# A minibinder against a dienelactone hydrolase domain

The surface covered by this 64-residue minibinder combined loops and helices, with nonpolar side chains lying among polar and charged ones. It belonged to a dienelactone hydrolase domain-containing protein from Thermodesulfobacteriota. No experiment supports the structures or binding outcomes described here; all are computed predictions.

Target sequence: MRKIFVSDIFGRTPALENLCRAVGSDIGIVDPYAGKEMRFQTEQEAYDFFMANVGMNAYCDLLQSRLEQTTIPIILVGFSVGASALWQISESLSCEKVKRVVCFYGSQIRHSTEINPSVVVEHFLPVHEAGFSVEEMANRLLGKENIILHNTTYLHGFMNELSKNYSKLGYRKYVELLRKCIY

Starting binder sequence: MDDRELIIAVFRAIRSGNPRLLEEAIAALREYLRNASEESREGWQFILRFAERALRRVRRRERS

Folding the sequences together gives this model.
């Protein structure tokens, strides 16, 4: 079974590579920047670059392109904009091909709560978001057949060492969870 | 063209839906790949295939 991590706005970084190695072997990465280490100086710079040059629609198309090239069953894990991209395409996914989708703090999901996933999506919610109510977003997702929502005590970006909200405790907890979930 | 500029050009071409811009981005990607390091080759080959997919979709729409 193929495992693929879908990056946040920072793209493919040593931090993301370390996360993949901590979870398991042979984990693929989808990122918006051709695997280039962009070396953004701040989270704001990364956000501005992504929104100005890539955007959610293109990132979803890029993700679809990667999935079309994969012929064996897949488990997908996404972070931030990567989680939102996975959510956005989840209606079109085949349960024969995609066995599990795991999303971490996908804030852009608030703009697409009408989607009904065709595969099981587990979403680990941040404790708080500055620009919107996480509880209100979660309430709009309740009752959907293929959704499992999990509250966390951690903030957006807690799984990425490059984020101001990185949490060593949260990182360790969810690395262990991912090891059990996807192996 | 540097890596960041190439990324911008590829996504601009894709957003435009313009087959000529896509052809130019693909040519730039192929030229870049001729000298790409072994470490970076896979990622840029994937982006090349992504751009080629986008061009094929645009051309199908024009034939319809």
């Amino acid at each position: 079974m193929r495992k693929i991590f879908v990056s946040d706005i920072f793209g493919r970084t040593p931090a993301l590579e370390n996360l993949c190695r901590a979870v398991g072997s042979d984990i693929g990465i989808v990122d918006p920047y051709a695997g280039k280490e962009m070396r953004f100086q701040t989270e704001q710079e990364a956000y501005d670059f992504f929104m100005a040059n890539v955007g959610m629609n293109a990132y979803c198309d890029l993700l679809q392109s990667r999935l079309e090239q994969t012929t064996i069953p897949i488990i997908l894990v996404g972070f931030s904009v990567g989680a939102s991209a996975l959510w956005q395409i989840s209606e079109s996914l085949s349960c024969e091909k995609v066995k599990r989708v795991v999303c971490f703090y996908g804030s852009q999901i608030r703009h697409s709560t009408e989607i009904n996933p065709s595969v099981v999506v587990e979403h680990f919610l941040p404790v708080h978001e500055a620009g919107f109510s996480v509880e209100e977003m979660a309430n709009r997702l309740l009752g959907k057949e293929n959704i499992i929502l999990h509250n966390t005590t951690y903030l957006h970006g807690f799984m990425n060492e490059l984020s101001k909200n990185y949490s060593k405790l949260g990182y360790r907890k969810y690395v262990e969870l991912l090891r059990k979930c996807i192996y | 063209m540097d890596d960041r500029e190439l990324i911008i050009a590829v996504f601009r071409a894709i957003r435009s839906g313009n087959p000529r811009l896509l052809e130019e981005a693909i040519a730039a990607l192929r030229e870049y790949l001729r000298n790409a390091s072994e470490e970076s080759r896979e990622g840029w080959q994937f982006i090349l295939r992504f751009a080629e997919r986008a061009l094929r979709r645009v051309r199908r729409r024009e034939r319809s």

Binder helix 1 lay against target loop residues between P32 and M38 and helical residues from E45 to L62. Binder helix 3 met target A34 and the stretch from D61 to Q69. Each design was compared with its parent, the best design up to that point, and its changes were carried forward only if it improved on that parent.

## The nonpolar faces of helices 1 and 3

The first design combined I8P and F46Y and was predicted to weaken binding greatly. In the parent, binder I8 rested against target F49 and N53, while binder F46 lay along target L62, S65, R66 and Q69. The altered binder could not be placed reliably, leaving no new contacts to interpret. Proline lacks a backbone amide hydrogen and may have disrupted helix 1, but the two changes were not tested apart.

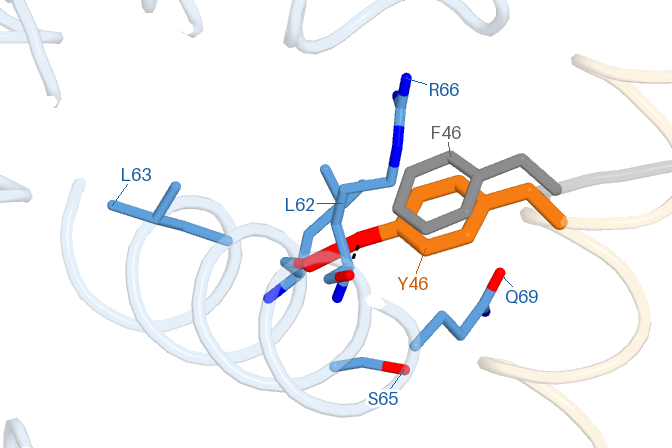
F46Y near target L62, S65, R66 and Q69, with the old side chain gray, the new one orange and target residues blue. Throughout, dashed lines are the polar contacts of just the one model drawn; the text follows the consensus of the predictions, so the two can differ.

I7L left predicted binding about the same. The binder's isoleucine touched target Y33, M38 and F49, whereas leucine reached only Y33 and M38. A similarly sized nonpolar side chain apparently served well enough.

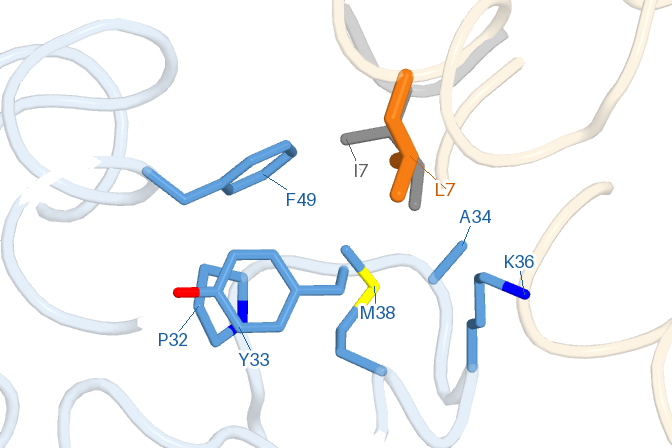
I7L beside target Y33, M38 and F49.

A large predicted weakening of binding followed F11M. The ring of binder F11 had fitted among target P32, V54, A58 and L62, and methionine retained only V54. Nearby, binder R15 shifted its hydrogen bond from the backbone of target N53 to that of V54. A slender, flexible chain probably could not fill the space as a broad ring did.

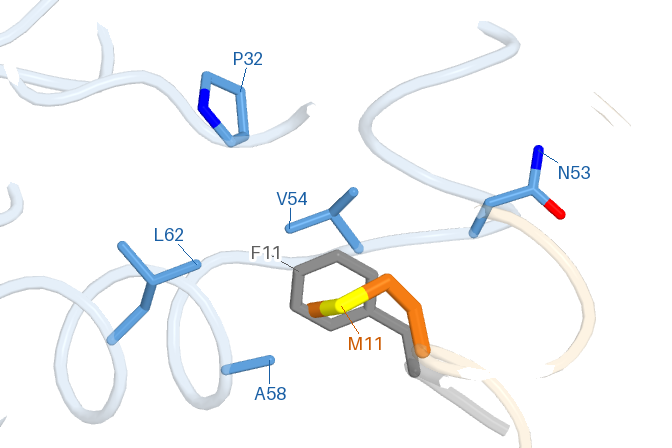
F11M among target P32, V54, A58 and L62.

F50L was predicted to weaken binding sharply. Binder F50 had covered target D61 and L62, but leucine touched only D61. Losing nonpolar contact with L62 may have contributed, as may the loss of the flat aromatic surface itself.

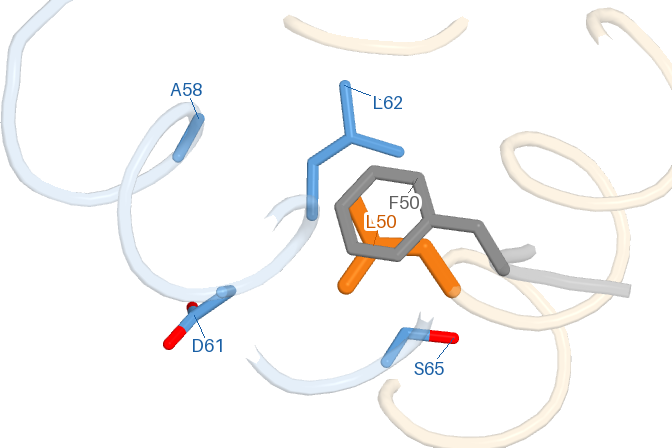
F50L facing target D61, L62 and S65.

## The target's exposed backbone and the patch around L62

R15N was predicted to strengthen binding, and this design became the parent. Binder R15 had leaned on target N53 and hydrogen-bonded to its backbone. Asparagine gave up that packing but bonded to the backbones of both N53 and V54. Its short amide plausibly matched the distance to these groups, with less flexibility to lose on binding.

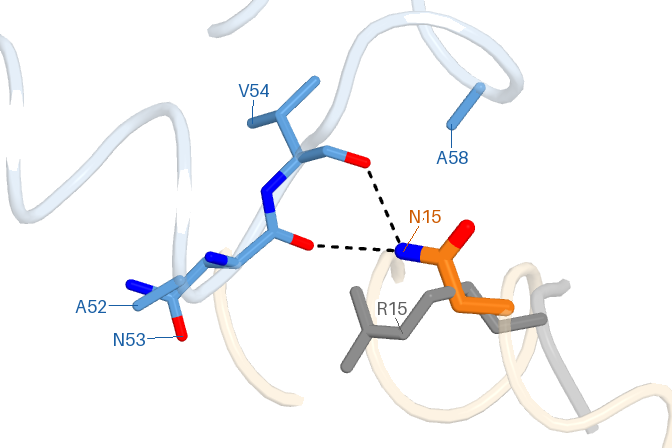
R15N next to target N53 and V54.

Together, F46Y and F50M were predicted to weaken binding severely. Binder Y46 formed a hydrogen bond with target R66 and still touched Q69, but lost L62 and S65. Binder M50 kept target D61 and L62, while binder F11 lost its contact with L62. Poorer burial of that leucine is a possible explanation, although neither change can be blamed alone.

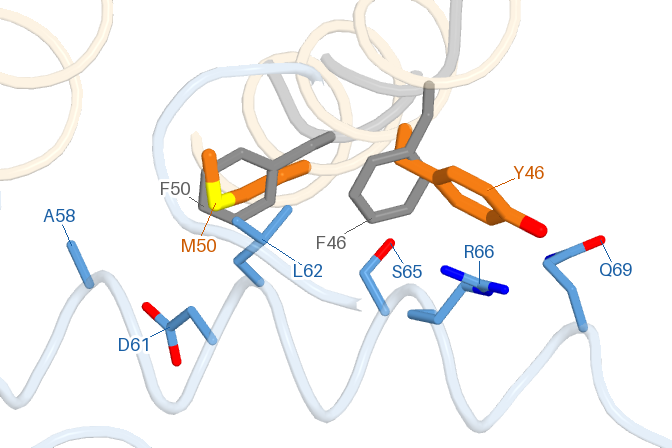
F46Y and F50M along target D61, L62, R66 and Q69.

The design carrying F11Y and I14V was predicted to strengthen binding, so both changes joined N15 in the parent. Binder Y11 kept the phenylalanine's contacts with target P32, V54 and A58, exchanged L62 for N53, and added a hydrogen bond to the P32 backbone. Binder residue 14 only grazed target A58 before and after. Elsewhere, binder F50 gained target S65 and binder F46 lost Q69. A hydroxyl that satisfied a backbone group while preserving the ring is the likeliest explanation, though a contribution from V14 cannot be excluded.

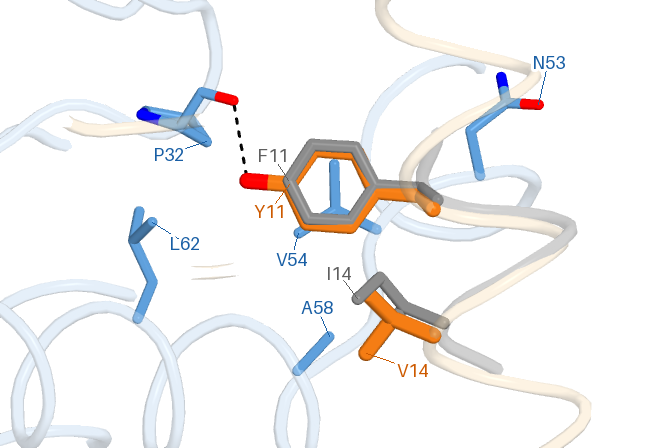
F11Y and I14V near target P32, N53, V54 and A58.

Pairing Y11F with F50A made predicted binding much weaker. Binder F11 lost the hydrogen bond and the packing against target P32 and N53. Binder A50 still touched target D61 and L62, but no longer S65. Binder N15 also lost its bond to target N53, and binder F46 lost L62 and S65. Given the result of F50L, removing the ring at position 50 probably mattered, but its share could not be separated from that of the missing hydroxyl.

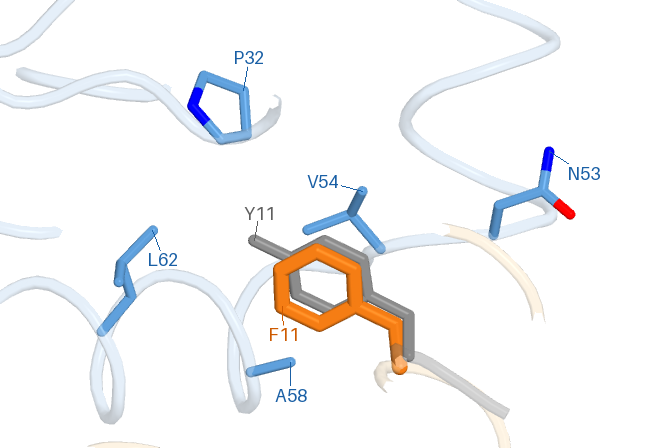
Y11F among target P32, N53, V54 and A58.

## The flanks near target M38 and E68

R53K made no clear difference to predicted binding. Binder R53 had rested against target S65 and E68 and formed a salt bridge with E68. Lysine kept only the salt bridge, suggesting that arginine's additional packing contributed little.

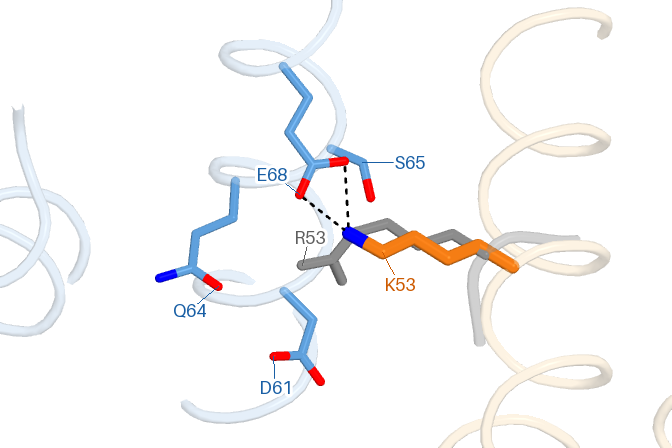
R53K beside target S65 and E68.

With R4Y and R49A, predicted binding stayed near the parent's level. Binder Y4 lost arginine's hydrogen bond to the target M38 backbone, but remained against M38 and F49 and reached K36. Binder A49 could not make the former hydrogen bond to target Q69 and scarcely reached the surface. Either these bonds were worth little, as is common where water competes for them, or new packing offset their loss.

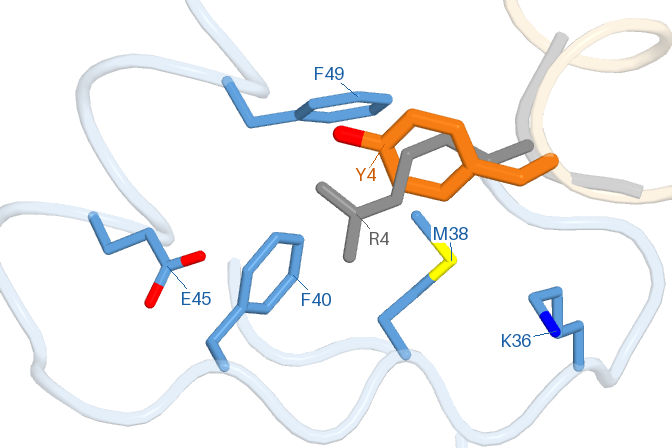
R4Y near target K36, M38 and F49.

R4L was predicted neither to strengthen nor to weaken binding appreciably. Leucine preserved the contacts with target M38 and F49 without the backbone hydrogen bond. This suggested that nonpolar contact was sufficient at binder position 4 and that its positive charge was dispensable.

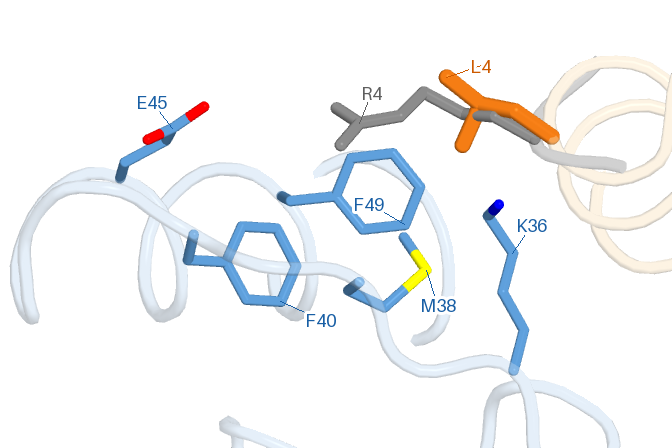
R4L beside target M38, E45 and F49.

I7L, now made in the parent containing Y11, V14 and N15, had little effect on predicted binding. Leucine retained target Y33 but lost both M38 and F49. The contacts do not explain why that loss cost so little.

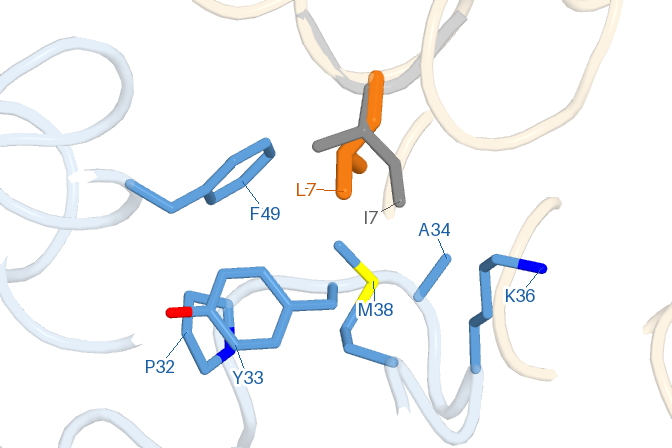
I7L facing target Y33, A34, M38 and F49.

Predicted binding held roughly steady with F46N and R53Y. Binder N46 kept target R66 but lost L62 and S65. Binder Y53 spread across target D61, Q64, S65 and E68, while binder R56 took over the salt bridge to E68. Gains around one position may have balanced losses at the other, so the result did not establish that F46 was expendable.

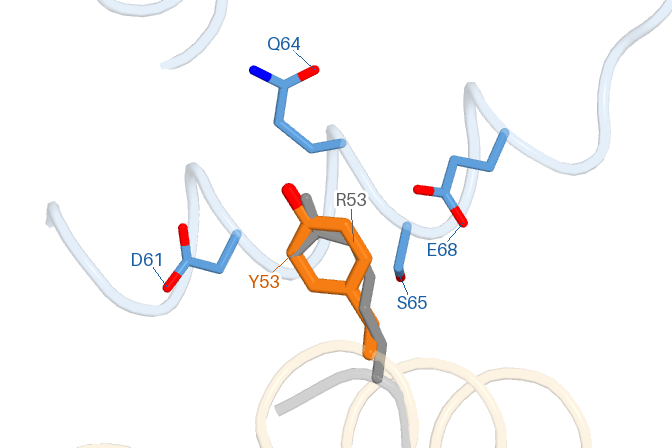
R53Y along target D61, Q64, S65 and E68.

R49L left predicted binding essentially unchanged. The binder's hydrogen bond to target Q69 gave way to simple packing against that residue, and binder F46 traded target L62 and S65 for Q69. As in the design containing R49A, the hydrogen bond appeared unnecessary.

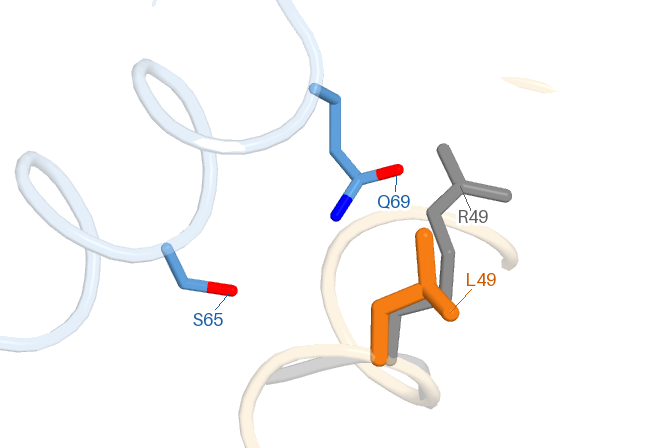
R49L next to target S65 and Q69.

The combination of Y32F and W44F was predicted to bind about as well as the parent. Binder residue 32, in helix 2, made no persistent target contact in either form. Binder F44 touched target A34 as tryptophan had, so the smaller ring seemed adequate. Binder R4 lost its hydrogen bond to target M38, and binder I7 exchanged M38 for A34, with no evident net cost.

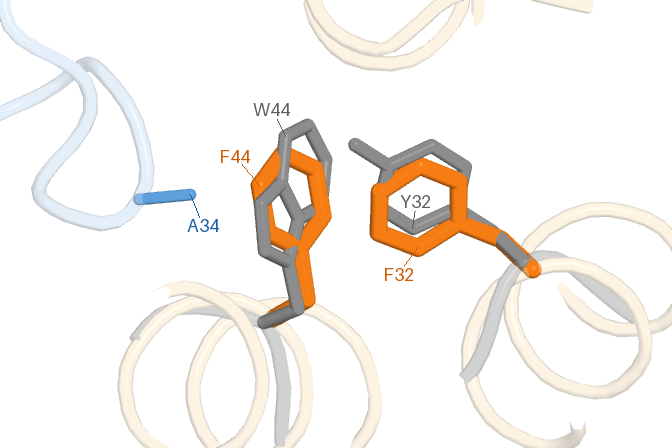
The binder changes W44F and Y32F, shown with target A34.

## The whole interface

The best design overall carried F11Y, I14V and R15N. It was predicted to bind far more strongly than the starting binder, and its interface was modelled with confidence.

Final binder sequence: MDDRELIIAVYRAVNSGNPRLLEEAIAALREYLRNASEESREGWQFILRFAERALRRVRRRERS

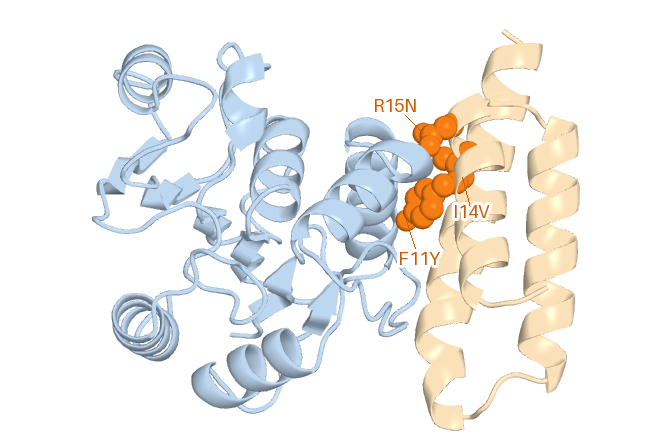
The final complex, with the target pale blue, the binder pale orange and the side chains changed by F11Y, I14V and R15N as orange spheres.

The predictions favored aromatic packing combined with hydrogen bonds to the target's backbone, with binder positions 11, 15 and 50 carrying the clearest effects. Position 11 called for a ring against target P32, V54 and A58, probably best a tyrosine that could also bond to P32. Position 15 favored the short amide of asparagine against the backbone of target N53 and V54. Position 50 favored phenylalanine over target D61 and L62.

The flanks were more permissive. Binder positions 4, 7, 49 and 53 each accepted a single substitution without clear predicted gain or loss, and position 44 accepted a smaller ring in a paired change. The needs of position 46 remained unresolved because it was never changed alone. The predictions argued against replacing the rings at positions 11 and 50 with smaller or more flexible side chains and, less certainly, against proline within helix 1 or tyrosine at position 46.